# Substitutions in a minibinder against a bacterial putative pterin-4-alpha-carbinolamine dehydratase

The target was a putative pterin-4-alpha-carbinolamine dehydratase from bacteria.

Target sequence: MTEEEAHGYLAETPGWTLAEGATGIERKFRFKDFASAMEFVRKVGLLAEREGHHPDIAFGWGYCAVSFHTHKIHGLHENDFIMAAKVDALTE

Starting binder sequence: MSRIARALFRLLDFLAELFRRVRIIDLEVRIRFLGPRRPDEPPVLEVEIRLLFRNRRGRPDRFVRRFSVSARRADQILERNRNILREVEGR

Here is the predicted structure of the unmutated complex.
Amino acid sequence: MTEEEAHGYLAETPGWTLAEGATGIERKFRFKDFASAMEFVRKVGLLAEREGHHPDIAFGWGYCAVSFHTHKIHGLHENDFIMAAKVDALTE
Amino acid sequence: MSRIARALFRLLDFLAELFRRVRIIDLEVRIRFLGPRRPDEPPVLEVEIRLLFRNRRGRPDRFVRRFSVSARRADQILERNRNILREVEGR
């Protein structure tokens, strides 16, 4: 997927940012405390398992950063953006 | 529930215990969901914890541990968790 194509898909997922060279997309979610971030990680993990496409996750006190890419192509695929939209739905 | 989801939830339970037993200043956890290393192997969960805490002498100290989870038996996961706690609490 080209960088131009990735920007087109990004318009459908506001709040997600593009990594350099269109290698991935990421969004940082904010929470009040560590327990809330952990609960979000639980929800993301269940979603990813159900859909068969898993993110990288970094989380800590009051935040959770979720990133997607498609390993086989060393870049972005439409499924990465589909997953991003599904993760956004977890936040209400 | 799959073995990877079970391993994730056990990781989260361990982190809750860490909060109870250690004087944490900051904690960051990184999780990479990896596919099977071979077609006949279970998927792998790669984890890194970065802990800033007050040690036994009340001084700030850092602990970093990187490990993989491939849906192992519960006793093996619990032993790893106990070893991490022992190491952190011994500083």

All structures and effects on binding were predicted by a model, and none was measured experimentally.

(1) Leu27Tyr with Ile31Lys ranked far lower than the starting design, which remained the reference. In the binder's first strand, Leu27 had rested against target Phe34, and Ile31 had paired its backbone with target Ile57. The candidate could not be placed reliably, so its contacts were unknown. A charge beside the paired strands may have been costly, but the two substitutions were not separated.

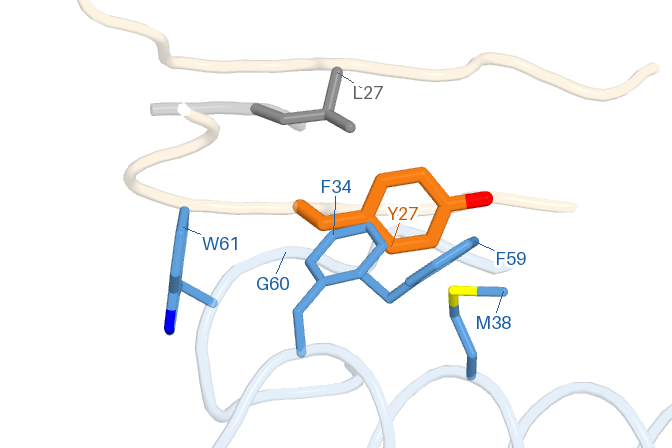
Leu27Tyr overlaid on the reference pose near target Phe34, Met38, Phe59, Gly60 and Trp61, with the old side chain gray, the new one orange and target residues blue. Here and below, any dashes link polar atoms that lie close in one sampled model; the text goes by what most predictions agree on, which may be fewer bonds.

(2) Ser2Ile, Leu15Asn and Ile25Val gave a predicted loss. Binder Ser2 had hydrogen-bonded to target Glu49, Leu15 in the first helix had contacted target Met38 and Phe59, and Ile25 had grazed target Trp61. No replacement held a steady contact, and the binder shifted. Removing a hydroxyl and making a hydrophobic contact polar could both have contributed.

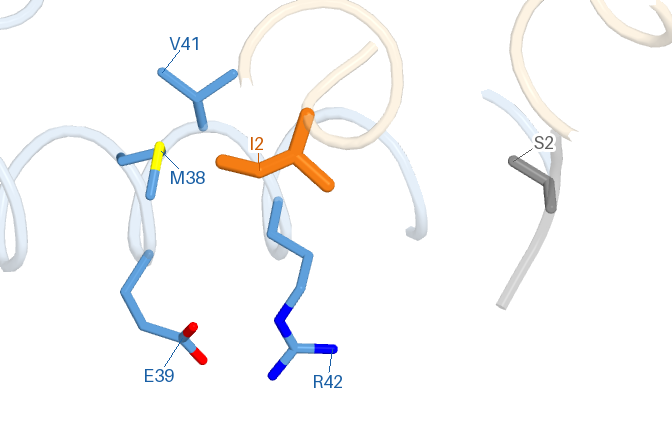
Ser2Ile, with the old binder overlaid on the new pose and target Met38, Glu39, Val41 and Arg42 drawn.

(3) Leu8Lys, Ile24Leu and Arg30Gly were expected to hurt greatly. Lys8 lost leucine's light touch on target Val41 and Gly45, and Gly30 only brushed target Ala58, where arginine had packed. Loop residue Leu24 settled against target Trp61, but the pose moved, and binder Phe9 left target Arg42 and Leu46. Both an added charge and a more flexible strand were plausible causes.

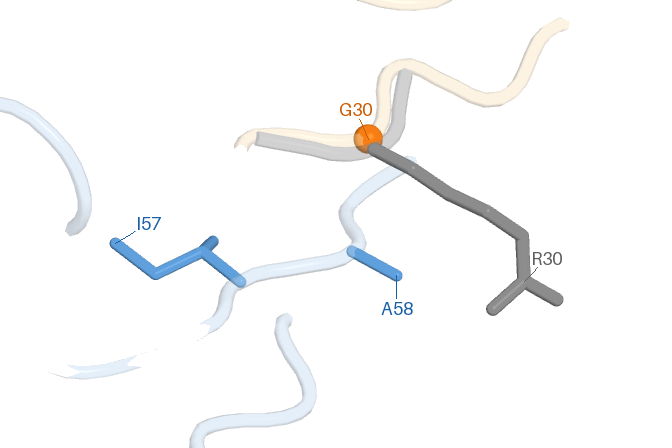
Arg30Gly beside target Ile57 and Ala58.

(4) Leu27Tyr with Arg30Ala left the ranking essentially unchanged. Tyr27 kept target Phe34, reached Phe59, Gly60 and Trp61, and hydrogen-bonded to the Gly60 backbone, whereas Ala30 scarcely reached target Ala58. The effects may have cancelled. Tolerance of tyrosine here pointed to Ile31Lys as the likelier problem in the first candidate.

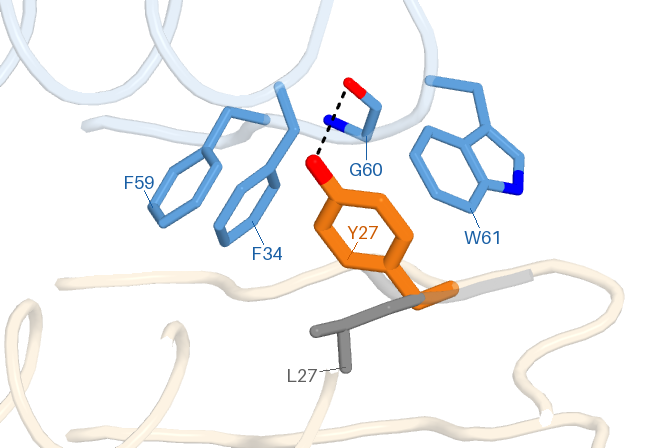
Leu27Tyr with target Phe34, Phe59, Gly60 and Trp61.

(5) Arg65Val, Leu78Pro and Gly90Ser ranked level with the reference and were not retained. These positions, in the binder's third strand and second helix, had no lasting target contact before or after, which probably explained the indifference, although proline usually disturbs a helix.

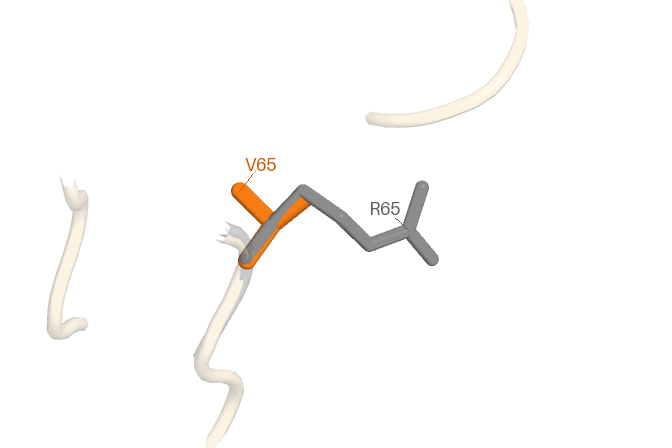
Arg65Val, with no target residue near enough to draw.

(6) Leu12His produced a predicted gain and became the reference. In the binder's first helix, leucine had contacted target Met38 and Arg42, while histidine kept only Met38. Binder Leu15 exchanged target Met38 for Phe34, binder Leu27 gained target Trp61, and binder Phe9 lost target Arg42 and Leu46. This mixed exchange did not clearly explain the gain.

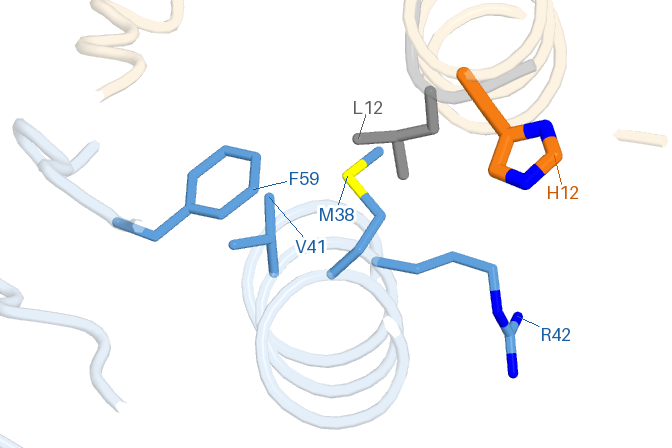
Leu12His among target Met38, Val41, Arg42 and Phe59.

(7) Val29Tyr ranked lower than the new reference. Both residues lay against target Phe59 and bonded to its backbone. The binder's first helix gained contacts, but its Ile24 and Leu27 lost target Trp61, and its Phe33 lost target Ile57. The larger ring may have unsettled a strand position well suited to a compact, beta-branched residue.

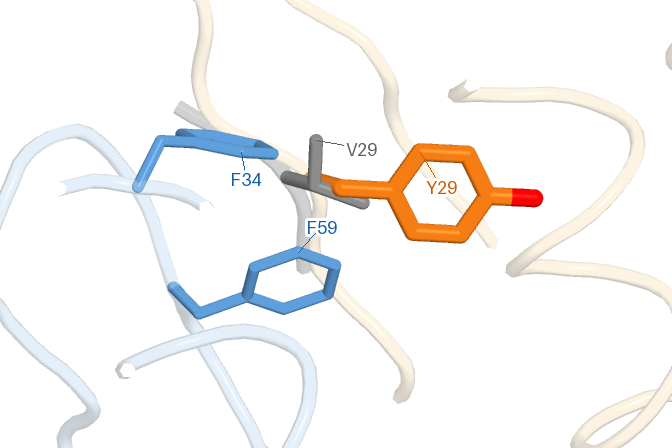
Val29Tyr beside target Phe34 and Phe59.

(8) A predicted loss followed Phe19Leu with Arg80Ile. Leu19, in the first helix, preserved phenylalanine's contacts with target Phe34 and Trp61, while binder position 80 had no stable target contact in either form. Binder Leu15 gained target Phe59, and binder Phe33 lost target Ile57. The contacts singled out neither substitution.

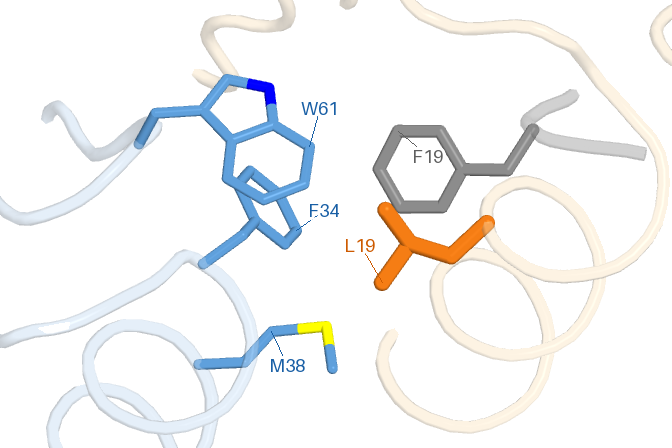
Phe19Leu with target Phe34, Met38 and Trp61.

(9) Gly35Pro was predicted to be neutral and was not kept. Neither residue in this binder loop engaged the target steadily, although the backbone of binder Ile4 gained a hydrogen bond to target Glu49. The loop apparently tolerated the stiffer residue.

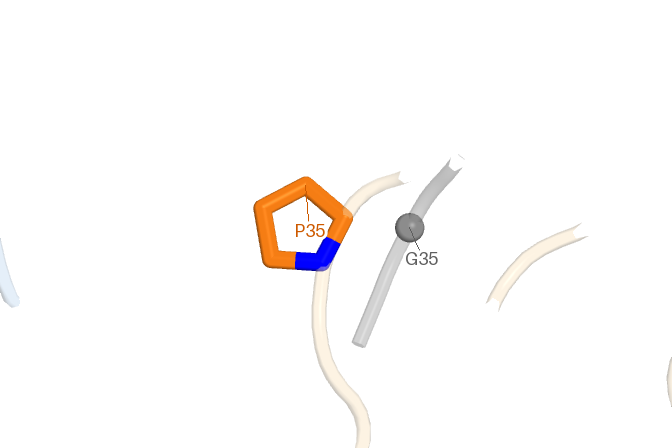
Gly35Pro, with no target residue within drawing range.

(10) Leu8Phe with His12Leu ranked higher and became the reference. Leu8 had contacted target Arg42; in a shifted pose, Phe8 lay against target Val41, Gly45 and Ile57. The restored Leu12 reached target Val41, Arg42 and Phe59 as well as Met38. Only Leu8Phe now distinguished the binder from the start, so it accounted for the advance over that design. The ring probably filled space left by the absent side chain of target Gly45.

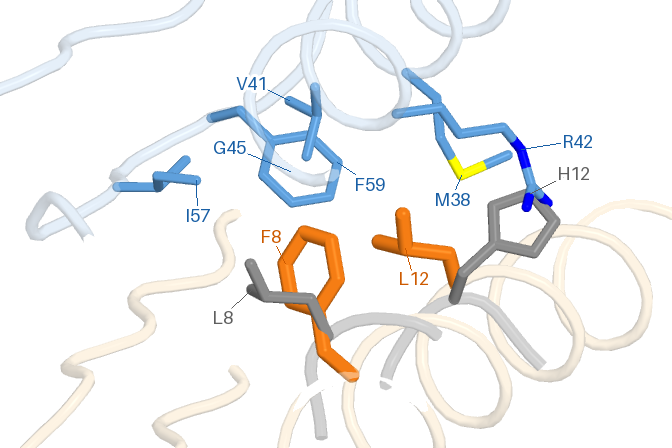
Leu8Phe and His12Leu, with the old binder overlaid on the new pose, near target Met38, Val41, Arg42, Gly45, Ile57 and Phe59.

(11) Phe9Ser with Leu27Trp caused a large predicted loss. Phe9 had covered Arg42, Gly45 and Leu46 on the target helix, whereas serine offered only a hydrogen bond to Arg42. Trp27 extended from target Phe34 to Phe59, Gly60 and Trp61, much as the tolerated Tyr27 had. Losing the Phe9 ring was therefore the likelier cause, though it was not tested alone.

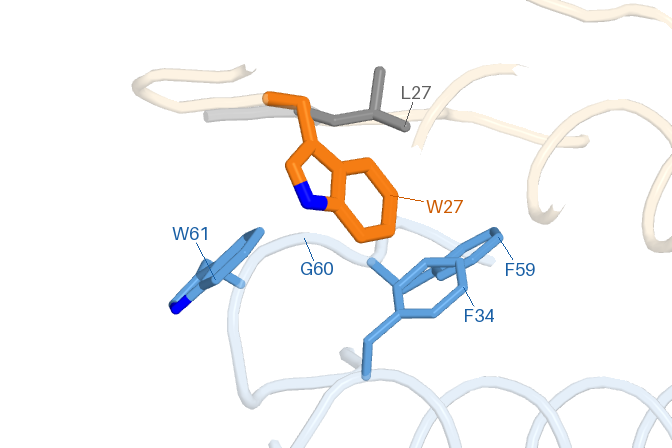
Leu27Trp with target Phe34, Phe59, Gly60 and Trp61.

(12) The candidate carrying Ser2His, Ala5Lys and Arg32His ranked far lower. His2 lost serine's hydrogen bonding to target Glu49, which Lys5 still contacted as alanine had. On the binder strand, His32 replaced a salt bridge to target Asp56 with a hydrogen bond. Poorer pairing with both acidic residues could explain the result, but the individual contributions were unresolved.

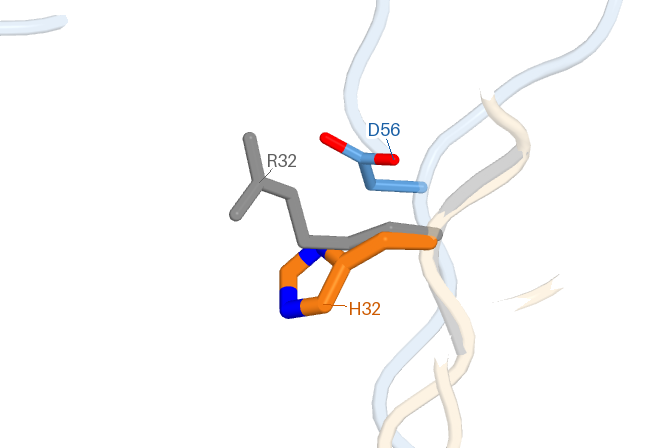
Arg32His beside target Asp56.

(13) Leu12Val with Leu15Phe was expected to hurt. Val12 retained target Met38, Val41 and Arg42 but no longer reached Phe59, while Phe15 merely kept leucine's contact with that same residue. Valine's shorter reach and lower helix preference may have mattered, as may the added bulk at binder position 15.

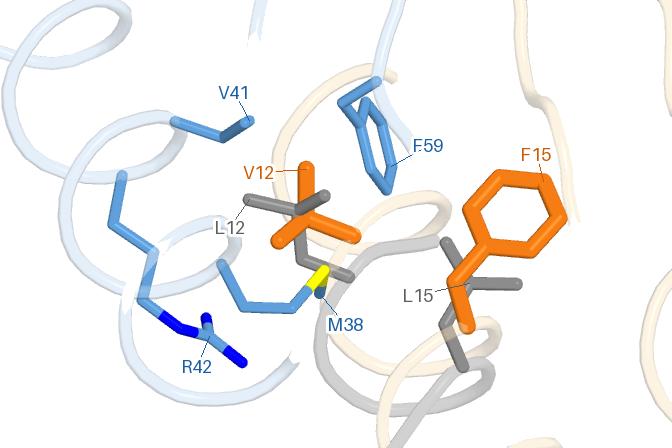
Leu12Val and Leu15Phe among target Met38, Val41, Arg42 and Phe59.

(14) Arg30Met with Phe33Trp made no appreciable predicted difference, and the reference stood. Met30 lay on target Ala58 as arginine had, suggesting that this contact needed no charge. Trp33 kept target His54 and added a backbone hydrogen bond with target Pro55, while binder Arg37 reached target His71. The extra contacts brought no higher rank.

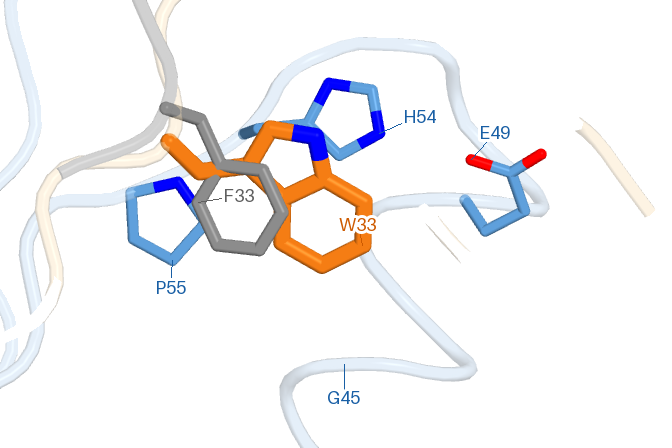
Phe33Trp with target Gly45, Glu49, His54 and Pro55.

(15) Phe8Tyr, Phe19Leu and Gly35Pro gave a predicted gain, and all three were carried forward. Tyr8 kept the ring's packing and added a hydrogen bond to the backbone of target Val41. Leu19 retained target Phe34 and Trp61, Pro35 now met target His71, and binder Ile24 and Leu27 regained target Trp61. Because Gly35Pro had been neutral alone and Phe19Leu had accompanied a loss, the hydroxyl was a plausible contributor, although the substitutions may have acted jointly.

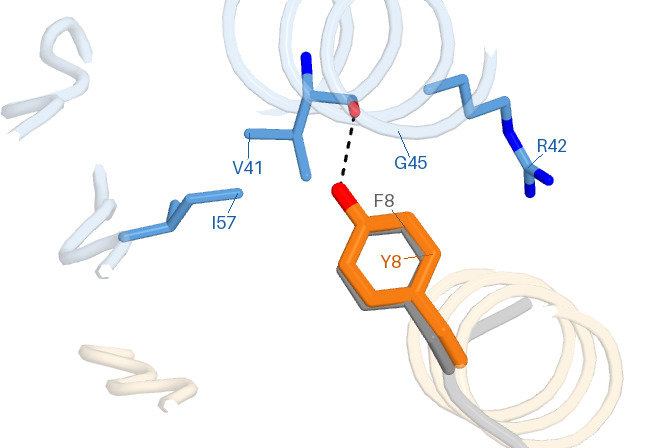
Phe8Tyr among target Val41, Arg42, Gly45 and Ile57.

(16) Tyr8Leu ranked lower, so tyrosine stayed. Leucine only skimmed target Val41 and Gly45, losing both the hydrogen bond and the contact with target Ile57. Binder Phe9 also lost target Gly45, and binder Leu12 lost target Phe59. This single substitution supported the inference that an aromatic ring fitted the site better and helped to seat its neighbours.

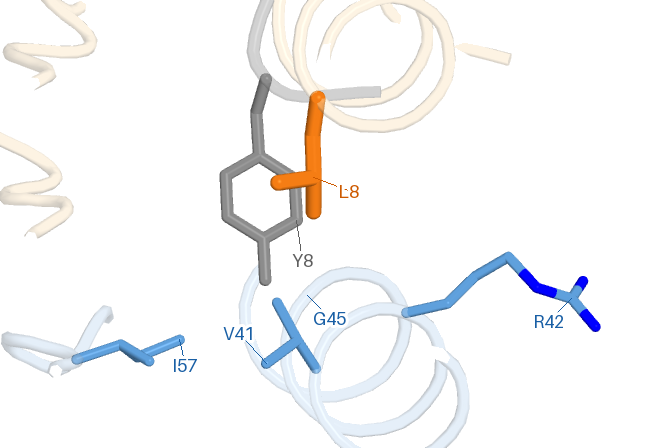
Tyr8Leu among target Val41, Arg42, Gly45 and Ile57.

The best design overall was candidate 15, which differed from the start by Leu8Tyr, Phe19Leu and Gly35Pro. It ranked far higher than the start, and its interface was predicted with confidence.

Final binder sequence: MSRIARAYFRLLDFLAELLRRVRIIDLEVRIRFLPPRRPDEPPVLEVEIRLLFRNRRGRPDRFVRRFSVSARRADQILERNRNILREVEGR

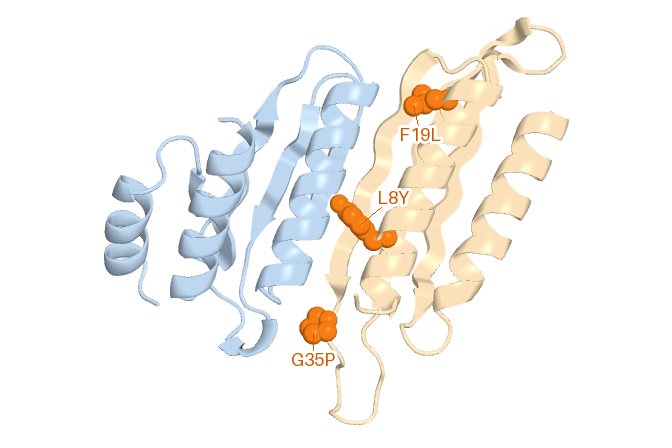
The final complex, with the target pale blue, the binder pale orange and side chains that differ from the start shown as orange spheres.

The predictions favored a binder that presented a largely hydrophobic helix beside a paired strand. On the helix, they favored an aromatic residue at position 8, tyrosine in the best design, against target Val41, Gly45 and Ile57, with binder Phe9 over target Arg42, Gly45 and Leu46. Leucines at binder positions 12, 15, 19 and 27 covered the target patch around Phe34, Met38, Phe59 and Trp61.

On the strand, compact hydrophobic Val29 and Ile31 paired their backbones with target Phe59 and Ile57. Polar contacts completed the modelled interface, with binder Ser2 meeting target Glu49, binder Asp13 meeting target Arg42, and binder Arg32 lying against target Asp56. Binder positions 27, 30, 33 and 35 tolerated some variation.

The predictions argued directly against leucine at binder position 8 and tyrosine at 29. With less certainty, because the substitutions came in groups, they disfavored lysine at 8 or 31, small or polar residues at 9 or 15, valine at 12, glycine within the strand, and replacement of Ser2 or Arg32.